# Fitting a minibinder to a tail assembly chaperone

Methionine, alanine, leucine and phenylalanine side chains offer a binder little in the way of hydrogen bonds or charge. They make up much of a largely helical site on the tail assembly chaperone from Drexlerviridae, interspersed with polar and charged residues. The chemical problem for this 65-residue minibinder was to cover the oily surface while accommodating those polar neighbors. All structures and binding effects described here came from computation, not measurement.

Target sequence: MSKKFKITLGRLPDFKLPVSMTLQNGETGDMCFTVRHLKASELQEMMQQEKPVSDVEFIKTIASGWDLEEEFNDENIAELLSLFPMAAASMMEAYTAAMIGARAKN

Starting binder: MSEEEREERRRRKRERAFEELQEIYSEFKEAFLENEGSMSEKEREEMNHEYMRESWRVFVEMMSE

A model of the two together, with the target as the first chain:
């Protein structure tokens, strides 16, 4: 089933989010997600869920892609998490900083 | 209340949110790295979820205004 994207009035375009991650072997790697500019209502809706979302589901809610050679899908996201257990947290930190910075720029 | 006062309140709110998020992340990162080798996959996931829930609350509250 193909996923359709609708342009919704008032939604800002997706943007690139660089994330720096530490590999399990101690080396640091950089990657870049393509992330959605979520509205406050969409964020609140996610927070109203009583069950925790998985790290894979969380990443897919925020991101629509990445610059890795591998396809952006559940299996490869899970592989990323096996290499970087903090991947979702690292992305969250980068996302919140970018969103705050975009409002406070200048 | 003037427009200038409203902007100052929003700026201070963003500053407080940024500081709180940095503190939450710093504490989480320190605890995670300290215990990484002794945690199961479930324990790591639960620790990540706790961090994300706290951070998400602060971030969404800041974005709501």
């Amino acid at each position: 089933m193909s996923k359709k994207f609708k342009i919704t009035l008032g939604r800002l375009p997706d943007f690139k989010l660089p994330v720096s991650m530490t590999l399990q072997n101690g080396e640091t790697g950089d990657m870049c997600f393509t992330v959605r500019h979520l509205k406050a209502s969409e964020l609140q809706e996610m927070m109203q869920q009583e069950k925790p979302v998985s790290d894979v589901e969380f990443i897919k809610t925020i991101a629509s892609g990445w610059d890795l050679e591998e396809e952006f899908n559940d299996e490869n996201i899970a592989e990323l998490l096996s290499l970087f257990p903090m991947a979702a947290a690292s992305m969250m930190e980068a996302y919140t900083a970018a969103m705050i910075g975009a409002r406070a720029k200048n | 209340m003037s427009e200038e006062e409203r902007e100052e309140r929003r700026r201070r709110k963003r500053e407080r949110a940024f500081e709180e998020l940095q503190e939450i992340y710093s504490e989480f990162k320190e605890a995670f790295l300290e215990n990484e080798g002794s945690m199961s996959e479930k324990e790591r996931e639960e620790m990540n979820h706790e961090y994300m829930r706290e951070s998400w609350r602060v971030f969404v509250e800041m974005m709501s205004e």

Each mutant was built on and compared with the best design so far, called the reference.

1. Tyrosine 25 to asparagine was, in sum, a predicted setback. On the binder's first helix, Tyr25 had rested against target Met86 and Glu93. A short, polar amide probably could not replace that broad ring, although the mutant could not be placed reliably enough to read its contacts.

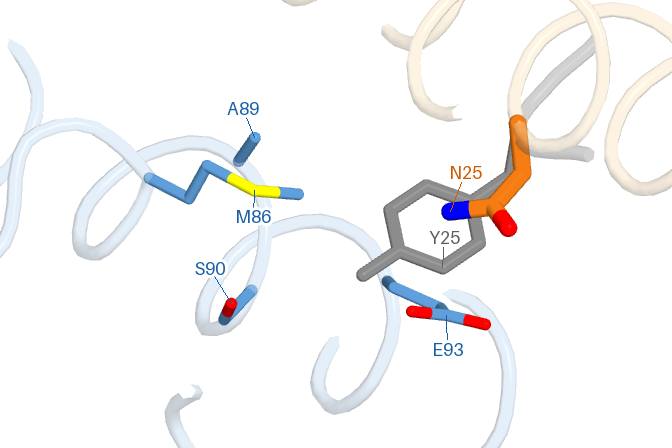
Tyrosine 25 to asparagine, with the old side chain gray, the new one orange, and target Met86, Ala89, Ser90 and Glu93 blue. Here and below, any dashes link polar atoms that lie close in one sampled model; a bond that most other predictions lack is treated as absent in the text.

2. With arginine 44 changed to alanine, the binder was predicted to hold the target just as firmly. Both side chains only grazed target Pro85 from the second helix, suggesting that arginine's length and charge contributed little. The starting design remained the reference.

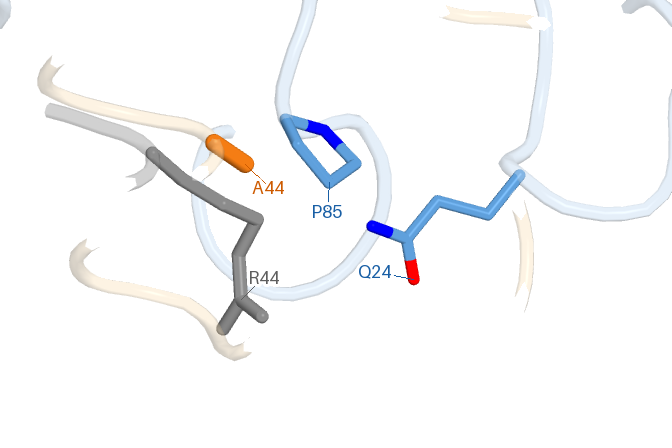
Arginine 44 to alanine, beside target Gln24 and Pro85.

3. For glutamate 45 to leucine, the computed call was no difference. This second-helix position made only glancing contact with target Asp55 before and after. Removing a negative charge near another might have helped, but the two apparently interacted too little for it to matter.

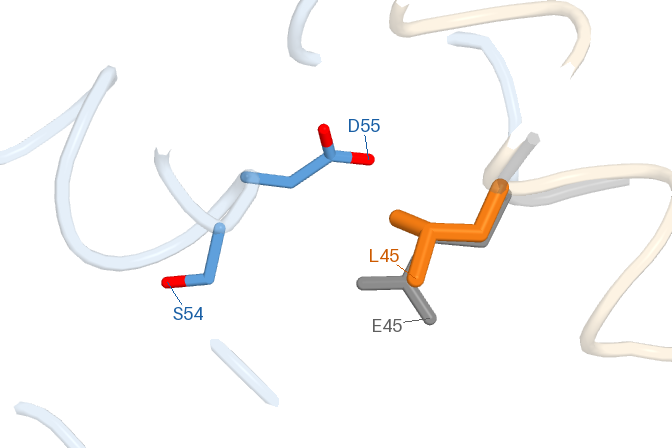
Glutamate 45 to leucine, beside target Ser54 and Asp55.

4. The tryptophan 56 to valine mutant was predicted to bind more strongly. From the second helix, Trp56 had reached target Leu43, Met46, Met47, Phe58, Ile62 and Met92, of which valine kept only Leu43 and Met47. Elsewhere, binder His49 gained target Met47 and binder Val60 gained target Ala40, while binder Phe59 lost target Thr96. The bulky indole may have crowded this hydrophobic patch, with a smaller side chain letting the helix settle better. This mutant became the reference.

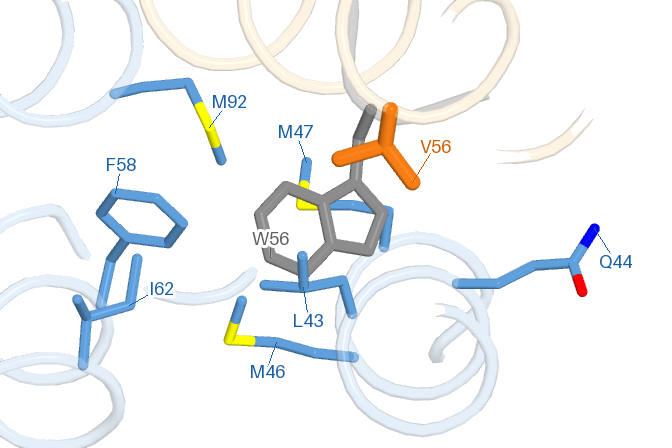
Tryptophan 56 to valine, among target Leu43, Met46, Met47, Phe58, Ile62 and Met92.

5. In the modelled complex, histidine 49 to tryptophan with arginine 53 to lysine was an affinity-enhancing change. On the second helix, Trp49 kept histidine's contacts with target Met47 and Pro52 and extended to target Val53. Binder Lys53 lay against target Met47, as arginine had. Binder Glu45 gained a hydrogen bond to the backbone of target Asp55, while binder Arg14 stopped resting on target Arg103. The larger ring plausibly covered the target loop better, but neither replacement was tested alone. Both were carried forward.

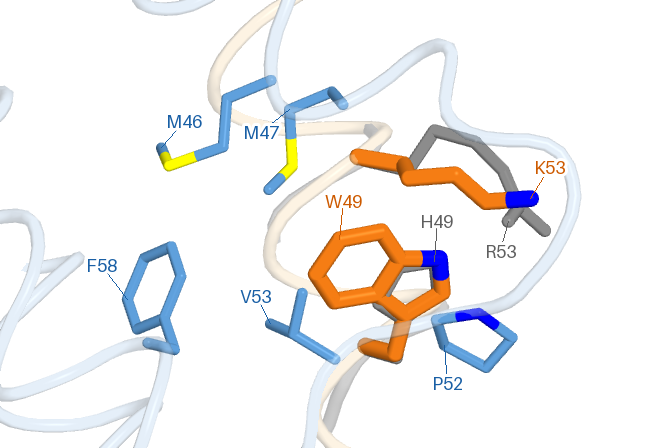
Histidine 49 to tryptophan and arginine 53 to lysine, near target Met47, Pro52, Val53 and Phe58.

6. Per the model, combining phenylalanine 18 to tyrosine, glutamate 45 to lysine and tyrosine 51 to phenylalanine probably did not alter affinity. Binder Tyr18 kept target Ala97 but lost target Ile100, and binder Lys45 gave up the backbone hydrogen bond to target Asp55. Binder Phe51 added target Glu93 to the old ring's contacts with target Ala89 and Met92, while binder Leu21 gained target Thr96 and Ala97. Gains and losses may have cancelled, and the reference stood.

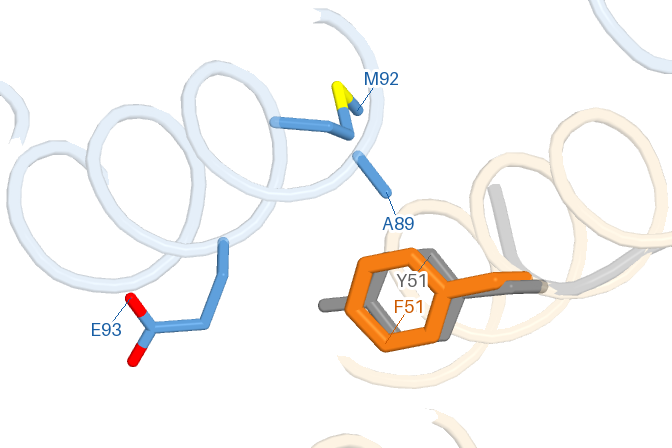
Tyrosine 51 to phenylalanine, beside target Ala89, Met92 and Glu93.

7. Lysine 29 to glutamate, asparagine 48 to threonine and tyrosine 51 to phenylalanine added up to a predicted improvement. On the first helix, Glu29 stayed against target Met86 but lost lysine's hydrogen bond to target Thr22. On the second, Thr48 traded asparagine's hydrogen bonds with target Asp55 and the target Pro85 backbone for contact with target Ala89. Binder Phe51 and Leu21 made the same gains as in the previous mutant, and binder Tyr25 reached target Ala89. Closer nonpolar packing may have outweighed the lost hydrogen bonds, though no single replacement could be credited. All three entered the reference.

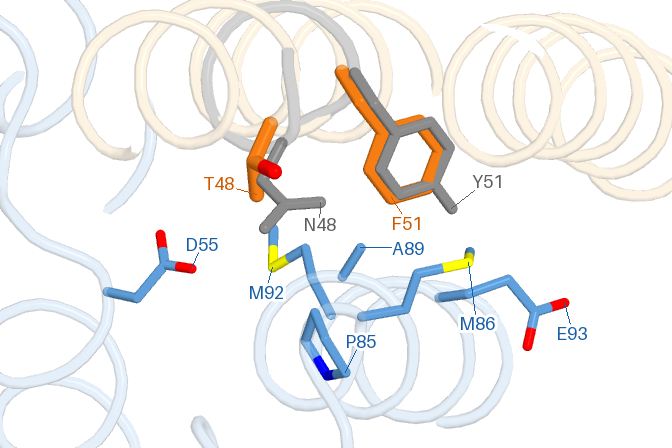
Tyrosine 51 to phenylalanine and asparagine 48 to threonine, near target Asp55, Pro85, Ala89, Met92 and Glu93.

8. With glutamate 36 changed to tyrosine, the binder's predicted grip was about the same. Glutamate had only brushed target Pro85 from the first helix, whereas the ring lay against both target Pro85 and Gln24. The contacts did not explain why this added coverage brought no benefit, and the replacement was not kept.

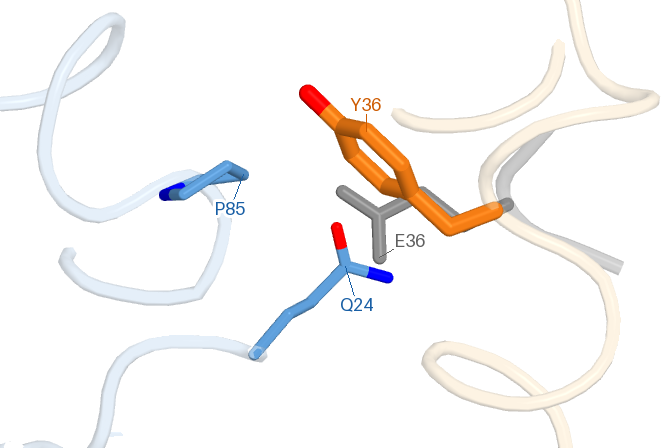
Glutamate 36 to tyrosine, beside target Gln24 and Pro85.

9. For valine 60 to leucine with methionine 62 to alanine, the computed call was no difference. Near the binder's C-terminus, Leu60 kept target Gln44 and reached target Ala40, while binder Ala62 kept target Ile100 but lost target Arg103. Binder Arg14 picked up that arginine instead. Lengthening one side chain may have offset shortening the other, and neither was retained.

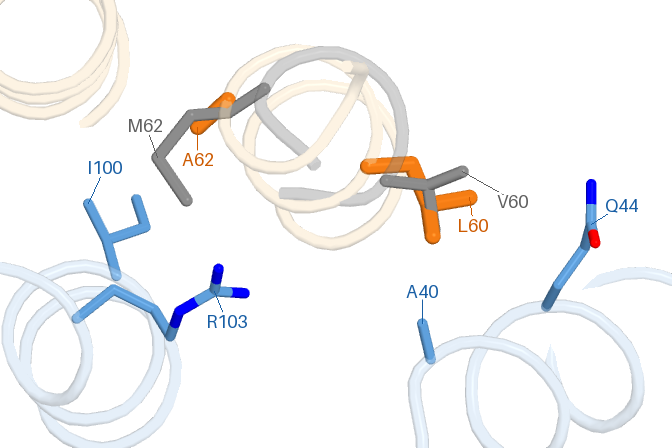
Valine 60 to leucine and methionine 62 to alanine, near target Ala40, Gln44, Ile100 and Arg103.

10. The mutant combining arginine 14 to lysine and valine 56 to isoleucine was expected to bind about as strongly as the reference. Binder Arg14 had leaned on target Ile100 and Ala104, but lysine merely skimmed that region. Binder Ile56 added target Met92 to valine's contacts, while binder Met52 lost target Met47 and binder Met62 lost target Arg103. The patch seemed to tolerate a side chain slightly larger than valine, at least in this pairing. The reference was unchanged.

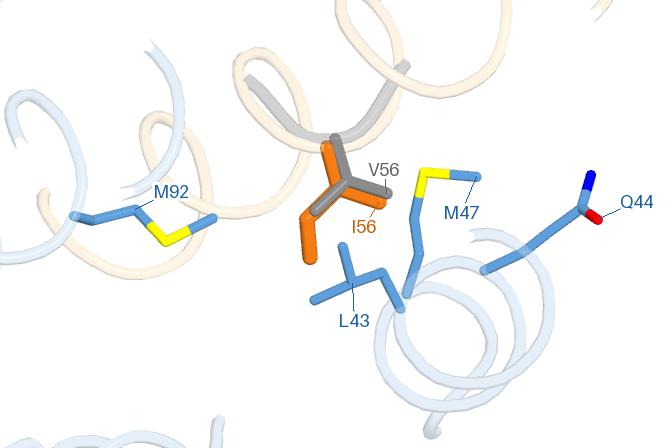
Valine 56 to isoleucine, among target Leu43, Gln44, Met47 and Met92.

11. In the modelled complex, glutamate 45 to leucine with phenylalanine 51 to isoleucine sharply reduced affinity. Binder Leu45 still touched target Ser54 and Asp55 but lost the backbone hydrogen bond. Binder Ile51 had no lasting contact where the ring had met target Ala89, Met92 and Glu93. Among other shifts, binder Tyr25 and Leu33 both lost target Met86. Losing the ring's reach was a plausible cause, since Leu45 alone had been neutral. That test predated the Glu45 hydrogen bond, however, so both replacements may have hurt.

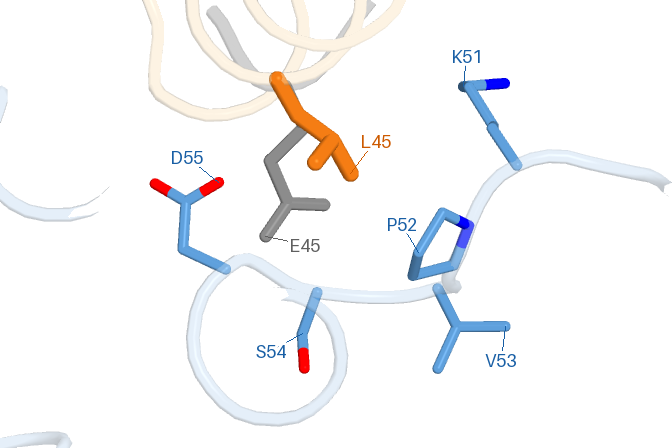
Glutamate 45 to leucine, beside target Lys51, Pro52, Val53, Ser54 and Asp55.

12. Per the model, glutamate 45 to glutamine, serine 55 to alanine and phenylalanine 59 to tyrosine together probably left affinity unchanged. Binder Gln45 lost the hydrogen bond and only skirted the target loop. Binder Ala55 preserved contacts with target Met92 and Thr96, as did binder Tyr59 with target Ala40, Leu43, Met99 and Ile100. With that packing intact, the hydrogen bond appeared dispensable. None of these replacements was kept.

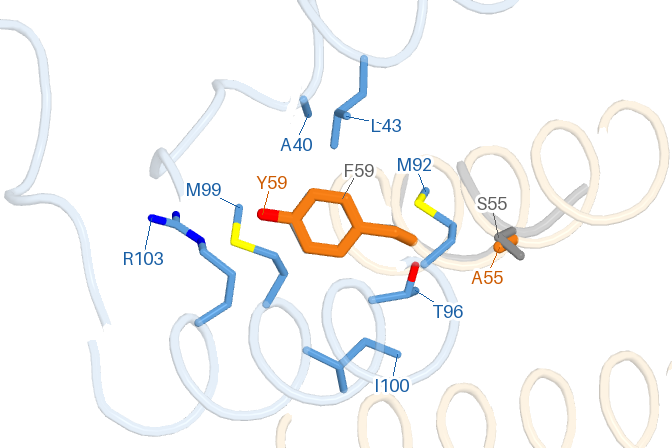
Phenylalanine 59 to tyrosine and serine 55 to alanine, near target Ala40, Leu43, Met92, Thr96, Met99 and Ile100.

13. Glutamate 7 to glutamine amounted to a neutral change in the prediction. Neither side chain, early in the first helix, engaged the target consistently, so removing the charge presumably had little to affect.

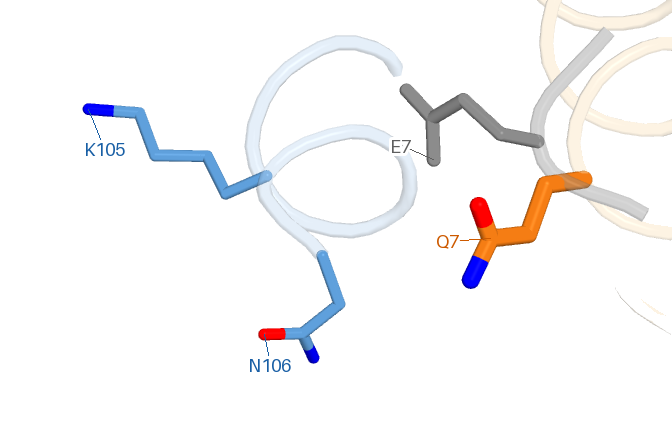
Glutamate 7 to glutamine, shown with target Lys105 and Asn106.

14. With glutamate 7 changed to tryptophan, the binder was computed to hold the target just as firmly. Even this large ring found no stable partner, suggesting that the position lay outside the interface. The reference kept Glu7.

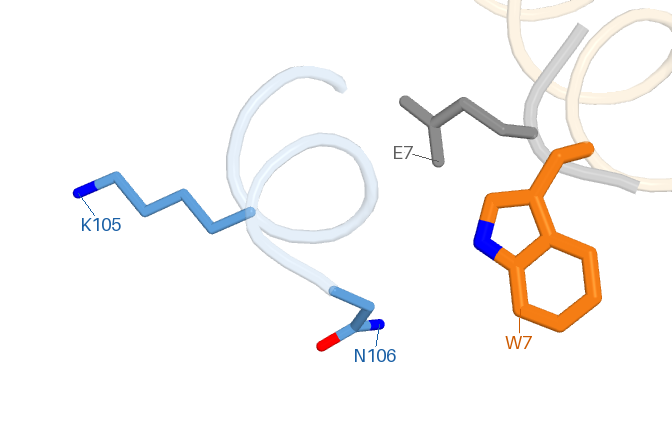
Glutamate 7 to tryptophan, shown with target Lys105 and Asn106.

15. For phenylalanine 28 to glutamine, the predicted call was worse. The first-helix ring had covered target Met86 and Ala89, which glutamine hardly reached, and binder Leu33 also lost target Met86. New contacts from binder Leu21 to target Glu93 and binder Thr48 to target Ala88 apparently did not compensate. A polar amide was probably a poor match for this oily patch.

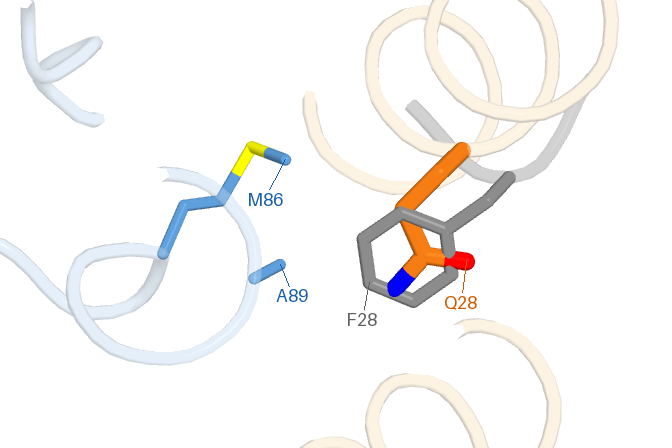
Phenylalanine 28 to glutamine, beside target Met86 and Ala89.

16. The mutant pairing leucine 21 to valine with leucine 33 to alanine was predicted to bind less strongly. On the first helix, Val21 kept target Thr96 but lost target Ala97, and binder Ala33 no longer reached target Met86. Binder Phe18, Met52 and Ser55 also lost target Ile100, Met47 and Met92, respectively. The shorter side chains may have loosened packing across both helices, though their separate effects were unknown. The reference stood.

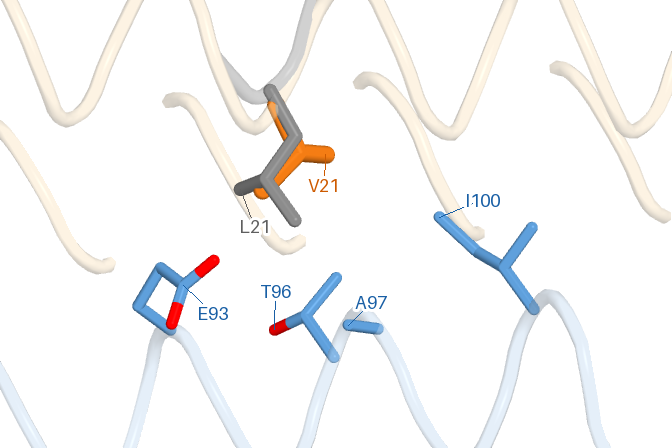
Leucine 21 to valine, near target Glu93, Thr96, Ala97 and Ile100.

The best design was mutant 7, predicted to be far better than the start. It carried the new residues Glu29, Thr48, Trp49, Phe51, Lys53 and Val56.

Final binder: MSEEEREERRRRKRERAFEELQEIYSEFEEAFLENEGSMSEKEREEMTWEFMKESVRVFVEMMSE

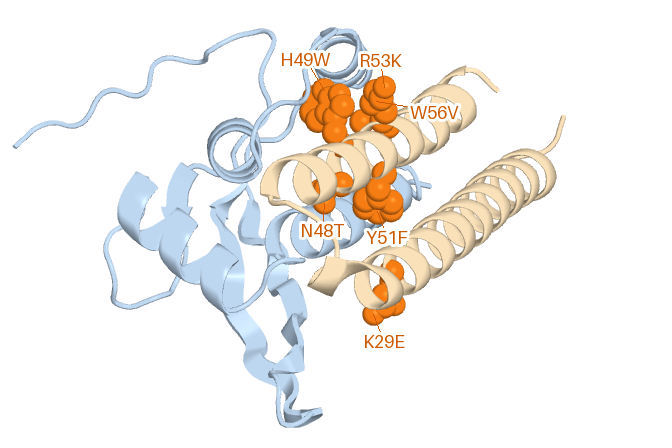
The final complex, with the target pale blue, the binder pale orange and side chains that differ from the start as orange spheres.

The predictions favored a broad nonpolar face spread over both binder helices. On the first, that meant aromatic rings at 25 and 28 over target Met86 and Ala89, flanked by leucines at 21 and 33. On the second, it meant a compact aliphatic residue at 56 against target Leu43 and Met47. Combined replacements also pointed to a large ring at 49 beside target Pro52 and Val53, and an aromatic at 51 against target Ala89, Met92 and Glu93. Binder Met52 and a ring at 59 completed that face in the modelled structure.

The changes tried at binder positions 7, 36 and 44 offered no predicted gain. The predictions argued against polar amides at 25 or 28, tryptophan at 56, shortening both flanking leucines, and giving up the ring at 51 together with the glutamate at 45.